Antibody substitutions at the surface of Hsp15

An arginine on a loop of Hsp15, a heat shock protein from Alphaproteobacteria, stands out at the site this antibody Fv covers. In the starting design it meets acidic side chains of the heavy chain, next to a stretch of nonpolar target surface. All structures and outcomes here are computed, and no affinity measurement backs them.

Target, possibly a single domain of the protein: MDKWLWQARFFKTRSLAARQVSAGHVRVNATKITKASTQISPGDVLTFPQGNTIRVVKIDALAKRRGPAPEAQTLYIDMTPEAAPQSPRVGPRPTKKDRRDLDAFRED

Starting Fv: VH: QVQLQQSGAEVMKPGASVKISCKGTGYDFLALFIEWVKQRPGHGLERIGEIMPLLGMTNYNEKFRGKATFTADKSSKTAYMQLSSLTSEDSAVYYCARLDHVEPGDAYWGQGTSVTVSS VL: DVLMTQTPLSLPVSLGDQASISCRSSQSSQEDDGVNFLEWYLQKPGQSPKLLIYKASNRASGVPDRFSGSGSGTDFTLKISRVEAEDLGVYYCFQLLESVDTFGGGTKLEIK

The two are predicted to dock like this:
């Protein structure tokens, strides 16, 4: 689970992905799961928060490595509804602040 | 202010069915798991189950399997709960809620829908 | 099934008193990373429940610091250091486990 979320570039580090799963906010299909090592397969639907958005993705493939973003996007079908727009790149960016907050949160 | 708005009160006969609506706002509503909660006078809060409106994925408390049925309409951003074969024990206030949250302040409750089953 | 037991069922107080409400779960709310997925809600008369505490001890946005949560595993406590009139109502604990989310029976905080 955590490795795939990291390989698919939903989280910048595997540890951040593991914390999101362990926080109880990730579902495989309809089942809320907390074990970061949970087995996943092509066809599974993952539901998880990312920044201000709830992502809904269907696993299309398991990855062998963490490749560049275009390669990572081939790993899944994005079923997220036309979600609220990403925060504009004006002033503090959510990605930098989110990463620092998540890193600090891990130390807790 | 309120992100979940429920349909109005219902007075029903025993044996009937009733359908309660929960209309959401915001683009992320369809991807949320919307919970349904029962509150009888003197019995506190009791979880019924949940639905994710986008895909219709559901999870029921076994106590309510066969009693409650969840559906959703994506175009209207509305979740529904149908209660079948009503008895006086079904007389309660029913809430829809978002209880699956990541950060503080993400929990949202509808205003509640009163169902009264008269004998 | 998870059973959540709250004590007391009714807690009469005078304004300004300290109040303490207990919640006990039949199963641990603690996950692999030591996080306790336990919440506290307040329901005032005629209103929907509102979140006070999440993850056992964290105050939700806008919740006064006179509210504090503590505990781990199976035993949890909500304390109100100085009860105000706006604090009156029914308090519920809520355990978030994978597929078994369960409310406690409630504690009514009321004037003596």
């Amino acid at each position: 689970m955590d490795k795939w979320l990291w390989q698919a570039r939903f989280f910048k580090t595997r540890s951040l992905a593991a914390r999101q799963v362990s926080a109880g906010h990730v579902r495989v299909n309809a089942t809320k799961i907390t074990k970061a090592s949970t087995q996943i397969s092509p066809g599974d639907v993952l539901t998880f928060p990312q920044g201000n958005t709830i992502r809904v993705v269907k696993i299309d493939a398991l990855a062998k490595r963490r490749g560049p973003a275009p390669e990572a996007q081939t790993l899944y079908i994005d079923m997220t509804p036309e979600a609220a727009p990403q925060s504009p790149r004006v002033g503090p960016r959510p990605t930098k602040k989110d990463r620092r907050d998540l890193d600090a949160f891990r130390e807790d | 202010q309120v992100q979940l708005q429920q349909s109005g009160a219902e007075v029903m006969k025993p044996g009937a069915s009733v359908k309660i609506s929960c209309k959401g706002t915001g683009y992320d509503f369809l991807a949320l798991f919307i919970e349904w909660v029962k509150q009888r006078p003197g019995h506190g809060l009791e979880r019924i189950g949940e639905i994710m409106p986008l895909l219709g994925m559901t999870n029921y408390n076994e106590k309510f399997r066969g009693k409650a049925t969840f559906t959703a309409d994506k175009s209207s951003k509305t979740a529904y709960m149908q209660l079948s074969s009503l008895t006086s024990e079904d007389s309660a206030v029913y809430y829809c809620a978002r209880l699956d949250h990541v950060e503080p302040g993400d929990a949202y409750w509808g205003q509640g829908t009163s169902v009264t089953v008269s004998s | 099934d998870v059973l959540m037991t709250q004590t007391p069922l009714s807690l009469p107080v005078s304004l300004g008193d300290q109040a303490s409400i207990s919640c006990r779960s039949s199963q641990s709310s603690q996950e692999d990373d030591g996080v306790n997925f336990l919440e506290w809600y307040l329901q005032k008369p005629g209103q929907s429940p509102k979140l006070l505490i999440y993850k056992a001890s964290n105050r939700a946005s806008g919740v006064p610091d006179r509210f504090s949560g503590s505990g781990s595993g199976t035993d949890f406590t909500l304390k109100i250091s100085r009860v105000e009139a706006e604090d009156l109502g029914v308090y519920y604990c809520f355990q978030l486990l994978e597929s078994v989310d369960t409310f406690g029976g409630g504690t009514k905080l009321e004037i003596k």

Residues are numbered sequentially along each chain, not by an antibody scheme. Each design makes one substitution in the current lead, initially the starting Fv, and is compared with it.

1. Light S99T, in CDR-L3, leaves predicted binding unchanged. Serine has no stable contact with the target, and threonine, larger by a methyl group, only grazes target T31. The starting Fv remains the current lead.

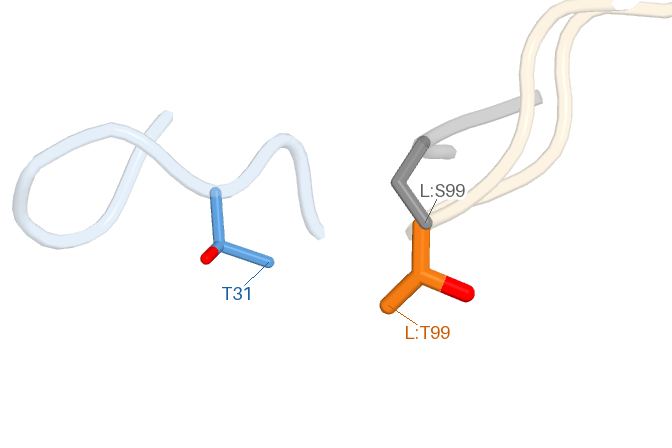
Light S99T near target T31, with the old side chain gray, the new one orange and target residues blue. The close-ups each come from a single predicted structure, whose polar contacts are dashed; the text goes by what most predictions agree on, which may be fewer bonds.

2. Heavy M57N, in CDR-H2, brings a large predicted loss. Methionine rests against target N29, whereas the asparagine variant cannot be placed reliably on the target. A shorter, polar side chain may be unable to supply that packing.

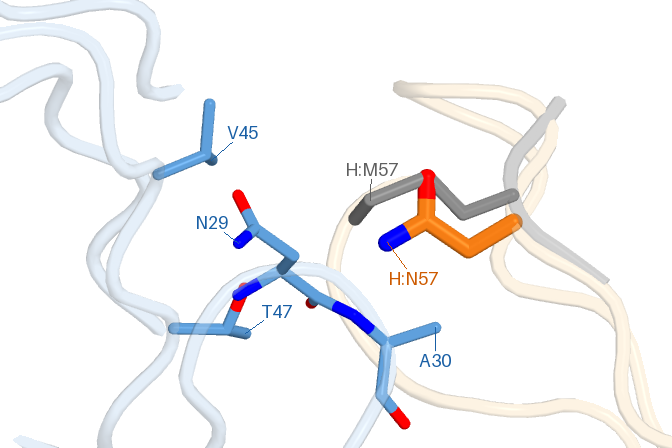
Heavy M57N, overlaid on the earlier pose, with target N29, A30, V45 and T47.

3. Light L97I, in CDR-L3, comes out level in the prediction. Leucine brushes target K32, and isoleucine makes no lasting contact. Heavy V102 also loses target H25, and light E98 loses its packing on target K32 and its hydrogen bond to the target T34 backbone, at no evident cost.

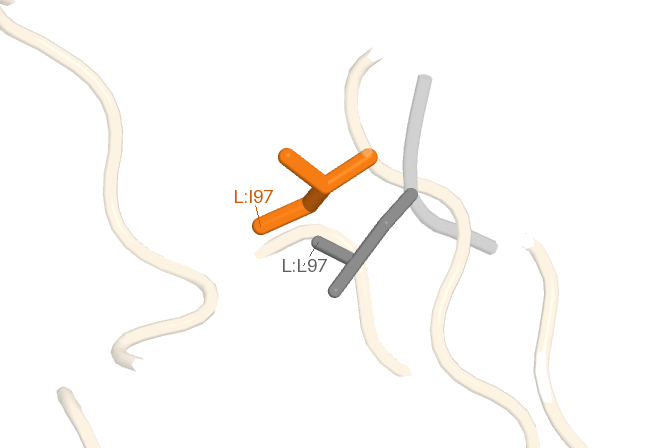
Light L97I, with no target residue near enough to be drawn.

4. Heavy L30Y, in CDR-H1, is predicted to impair binding severely. Leucine lies against target P81, a good nonpolar match. With tyrosine no dependable pose emerges, perhaps because the long, rigid ring does not fit there.

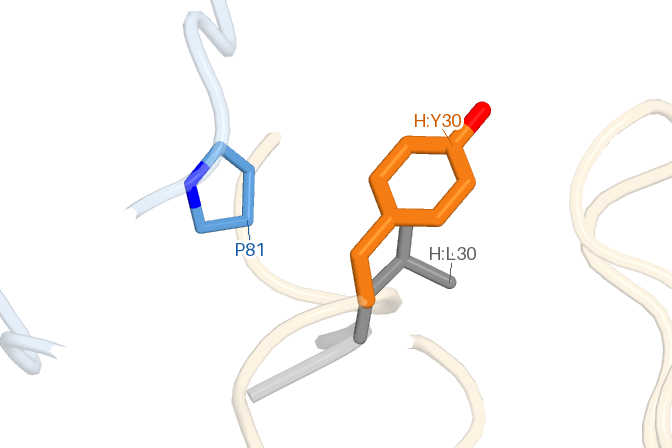
Heavy L30Y beside target P81.

5. Light L96S, in CDR-L3, gives a predicted gain and becomes the current lead. Both residues only skim target K32, so the benefit seems indirect: a smaller side chain may let the loops settle differently. Heavy L32 now meets target I54, light D33 hydrogen-bonds to target S22, and light K55 to the target A23 backbone. Heavy V102 loses target H25, and light D101 loses its salt bridge to target K32.

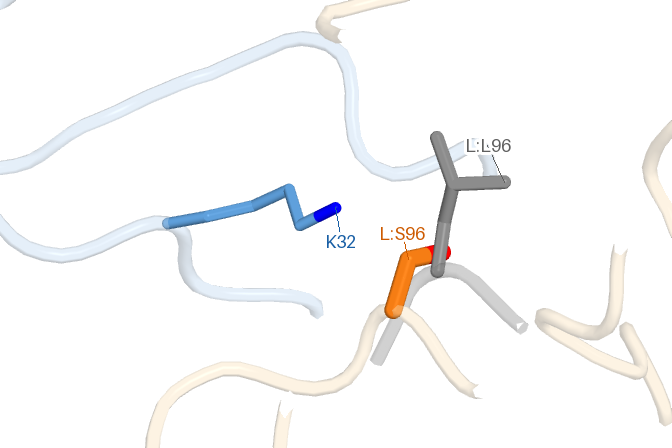
Light L96S beside target K32.

6. Heavy L32Y, in CDR-H1, falls far behind in the prediction. Tyrosine leans on target I54 just as leucine does, but the bond from light K55 to target A23 disappears. The extra bulk may disturb how the Fv sits, though the contacts hardly explain so large a drop.

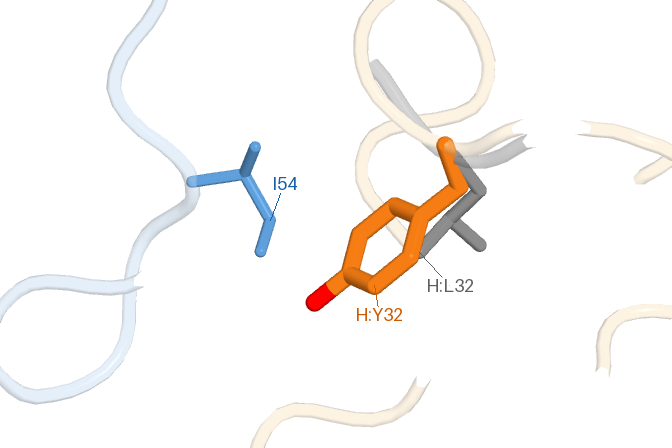
Heavy L32Y with target I54, the old binder overlaid on the new pose.

7. With light K55Q, in CDR-L2, predicted binding is reduced. Lysine donates a hydrogen bond to the backbone of target A23, while glutamine holds no steady contact. Lysine's greater reach and charged tip probably suit that backbone carbonyl better.

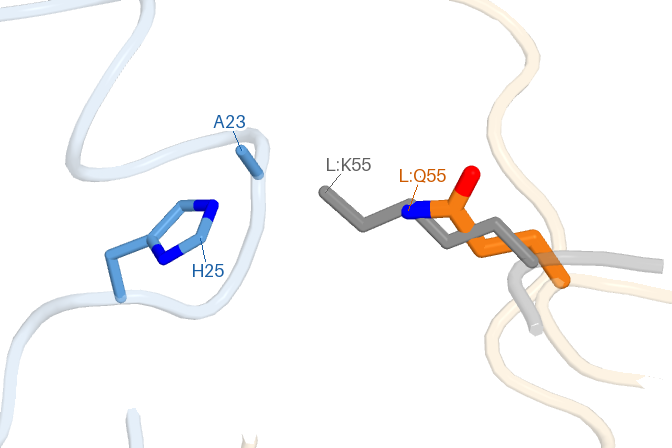
Light K55Q near target A23 and H25.

8. Heavy F33Q, in CDR-H1, has a neutral predicted effect and is not kept. Phenylalanine covers target R27 and A30. Glutamine still lies against R27 and hydrogen-bonds to both it and the A30 backbone, while heavy M57 picks up packing on target A30. Polar bonds seem to compensate for the missing ring.

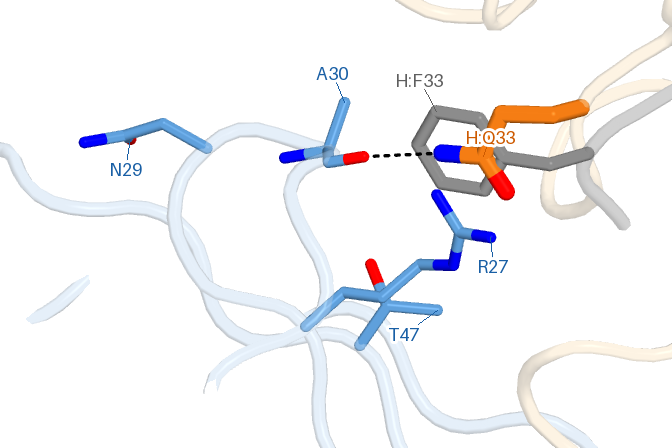
Heavy F33Q among target R27, N29, A30 and T47.

9. For heavy L54T, in CDR-H2, the predicted effect is strongly negative. Leucine spans target V56 and P81, whereas threonine leaves V56 and only grazes target M79 and P81. It is probably too short and polar for this hydrophobic patch.

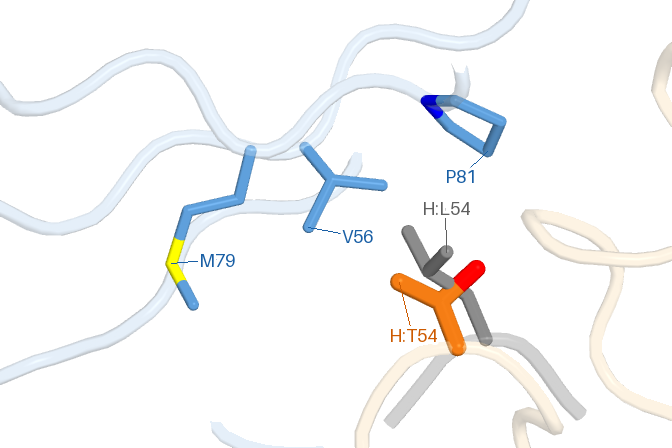
Heavy L54T with target V56, M79 and P81.

10. Predicted binding is unchanged by heavy E50Q, in CDR-H2, so glutamate stays. Its salt bridge to target R27 gives way to hydrogen bonds with R27 and the target A30 backbone, and the pose shifts. A neutral partner for the arginine appears to serve about as well here.

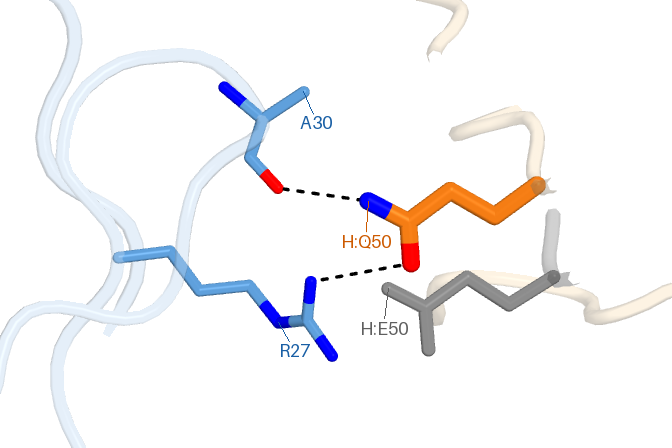
Heavy E50Q with target R27 and A30.

11. Heavy V102L, in CDR-H3, yields neither a predicted gain nor a loss. Valine sits against target P49 and I54, and the longer leucine also reaches target H25. Either aliphatic residue seems adequate, and valine is retained.

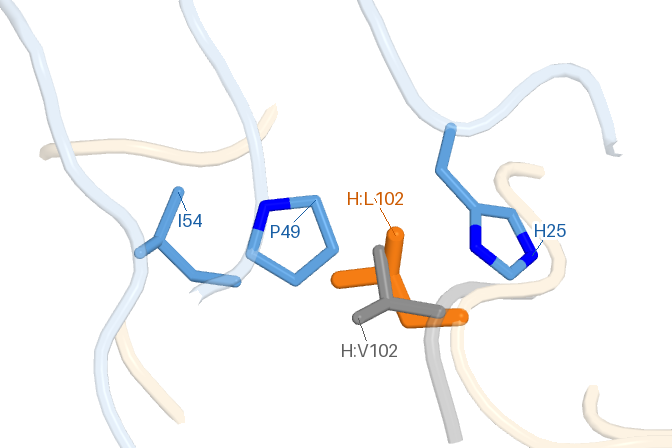
Heavy V102L with target H25, P49 and I54.

12. Heavy H101M, in CDR-H3, is predicted to improve binding and joins light L96S in the current lead. Histidine only brushes target H25. Methionine lightly touches target P49 and I54 as well, while heavy L32 loses its packing on I54. A flexible, nonpolar chain may suit this surface, although such faint contacts leave the reason uncertain.

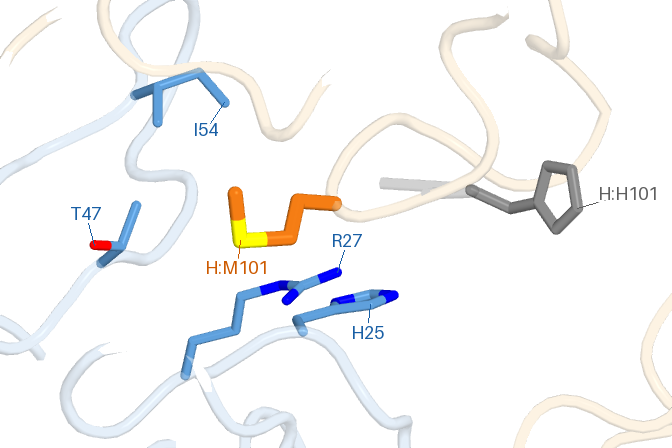
Heavy H101M with target H25, R27, T47 and I54, the old binder overlaid on the new pose.

13. Heavy M52F, in CDR-H2, produces a steep predicted loss. Methionine nestles against target V56, but the phenylalanine variant finds no convincing pose. Both are hydrophobic, so shape is the likelier problem: a ring cannot bend as methionine does.

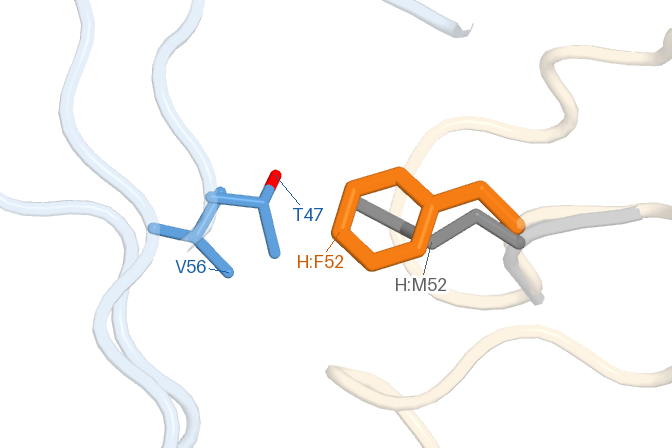
Heavy M52F, overlaid on the earlier pose, with target T47 and V56.

14. With heavy L55F, in CDR-H2, predicted binding is sharply reduced. Leucine contacts target V45 and M79. Phenylalanine keeps M79 but trades V45 for target V56, and heavy M57 gains target A30. The ring apparently fits worse even though it still finds nonpolar partners.

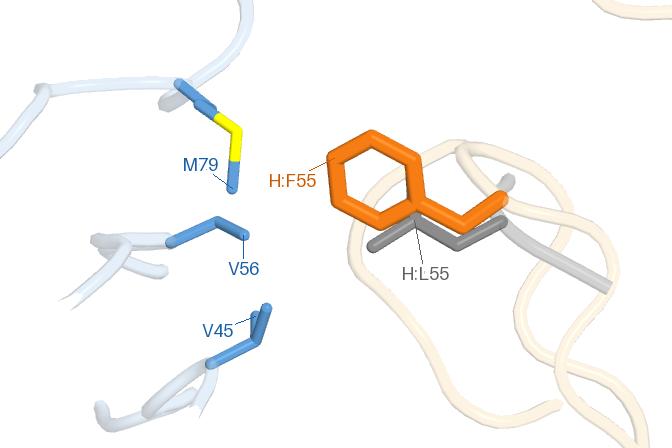
Heavy L55F with target V45, V56 and M79.

15. Light V35I, in CDR-L1, makes no real difference to predicted binding and is set aside. Valine skims target S22, and isoleucine skims target A23 too. Such glancing contact probably buries too little surface to matter.

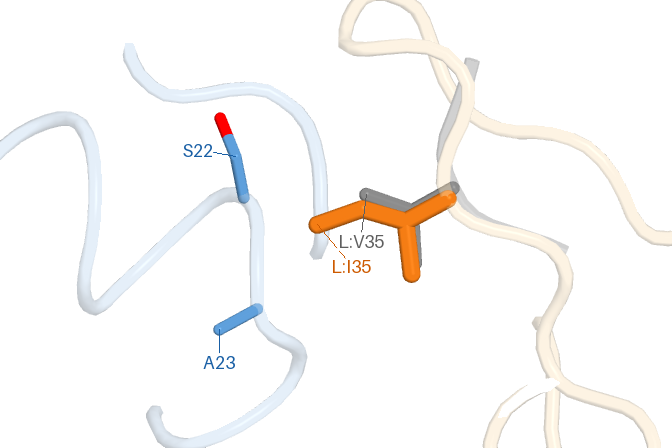
Light V35I near target S22 and A23.

16. Heavy F33I, in CDR-H1, comes out behind in the prediction. In the current lead, phenylalanine covers target R27, A30 and T47, and isoleucine gives up T47. Heavy M57 gains target A30 and light K55 hydrogen-bonds to target H25, without making up the difference. Isoleucine may fall short because it offers neither the ring's breadth nor glutamine's hydrogen bonds.

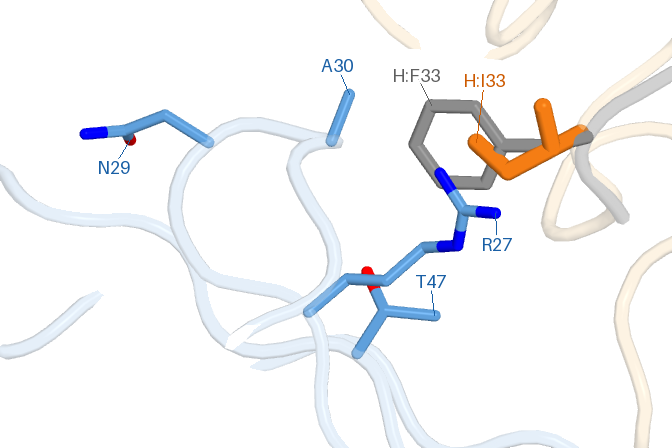
Heavy F33I among target R27, N29, A30 and T47.

17. The predicted effect of heavy M57S, in CDR-H2, is strongly negative. Methionine's packing on target N29 is replaced by a faint touch on target A30, and light K55 loses its bond to target A23. As with asparagine, a short polar residue seems a poor stand-in for methionine.

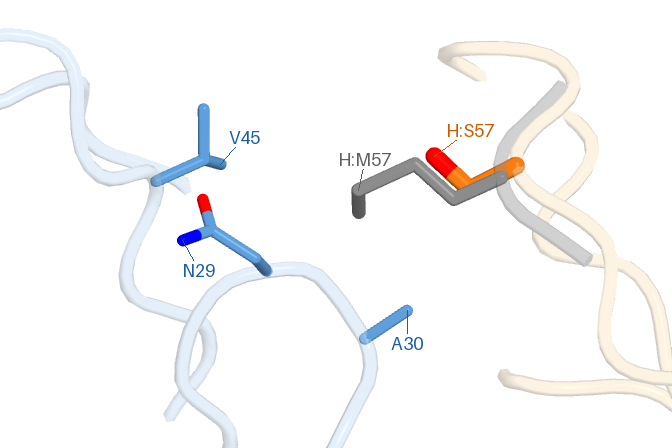
Heavy M57S with target N29, A30 and V45.

18. Light D101Y, in CDR-L3, comes out ahead in the prediction and is kept. Aspartate, which formed a salt bridge with target K32 at the start, has no stable contact in the current lead. Tyrosine hydrogen-bonds to target R27, probably because its length brings a polar group within reach.

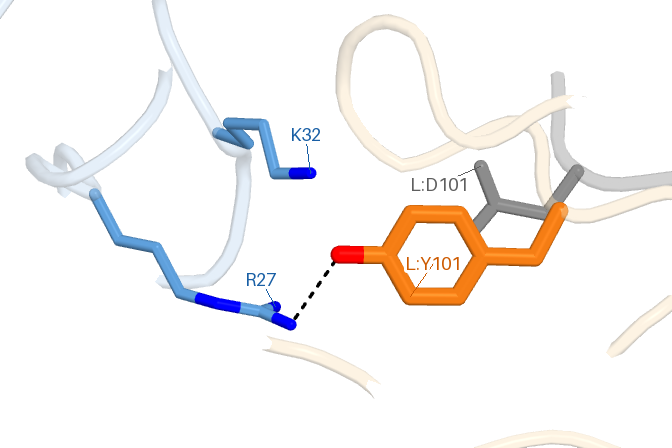
Light D101Y with target R27 and K32.

The best design combines light L96S, heavy H101M and light D101Y. It has a confidently modelled interface, and its predicted binding is far better than that of the starting Fv.

Final Fv: VH: QVQLQQSGAEVMKPGASVKISCKGTGYDFLALFIEWVKQRPGHGLERIGEIMPLLGMTNYNEKFRGKATFTADKSSKTAYMQLSSLTSEDSAVYYCARLDMVEPGDAYWGQGTSVTVSS VL: DVLMTQTPLSLPVSLGDQASISCRSSQSSQEDDGVNFLEWYLQKPGQSPKLLIYKASNRASGVPDRFSGSGSGTDFTLKISRVEAEDLGVYYCFQSLESVYTFGGGTKLEIK

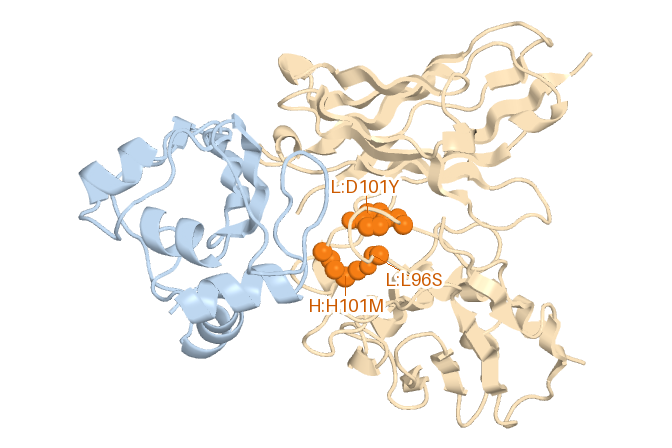
The final complex, with the target pale blue, the Fv pale orange and the substituted side chains as orange spheres.

Around target R27, the predictions favor polar partners. In the final model heavy E35, E50 and D100 form salt bridges with it, light Y101 adds a hydrogen bond, and heavy F33 lies alongside. Glutamine is tolerated at heavy 33 or 50, each tested alone, but isoleucine at heavy 33 is disfavored.

On the light chain, the predictions favor lysine at 55 to reach the target A23 backbone, a small serine at 96, and tyrosine over aspartate at 101. Conservative changes at light 35, 97 and 99 make little difference.

Across the nonpolar surface of target V45, P49, I54, V56, M79 and P81, they favor medium-sized, nonaromatic hydrophobic residues: leucine at heavy 30, 32, 54 and 55, methionine at heavy 52 and 101, and valine or leucine at heavy 102. Methionine is also preferred at heavy 57, against target N29. The largest predicted losses show what to avoid: the aromatic rings tried at heavy 30, 32, 52 and 55, and short polar side chains at heavy 54 and 57.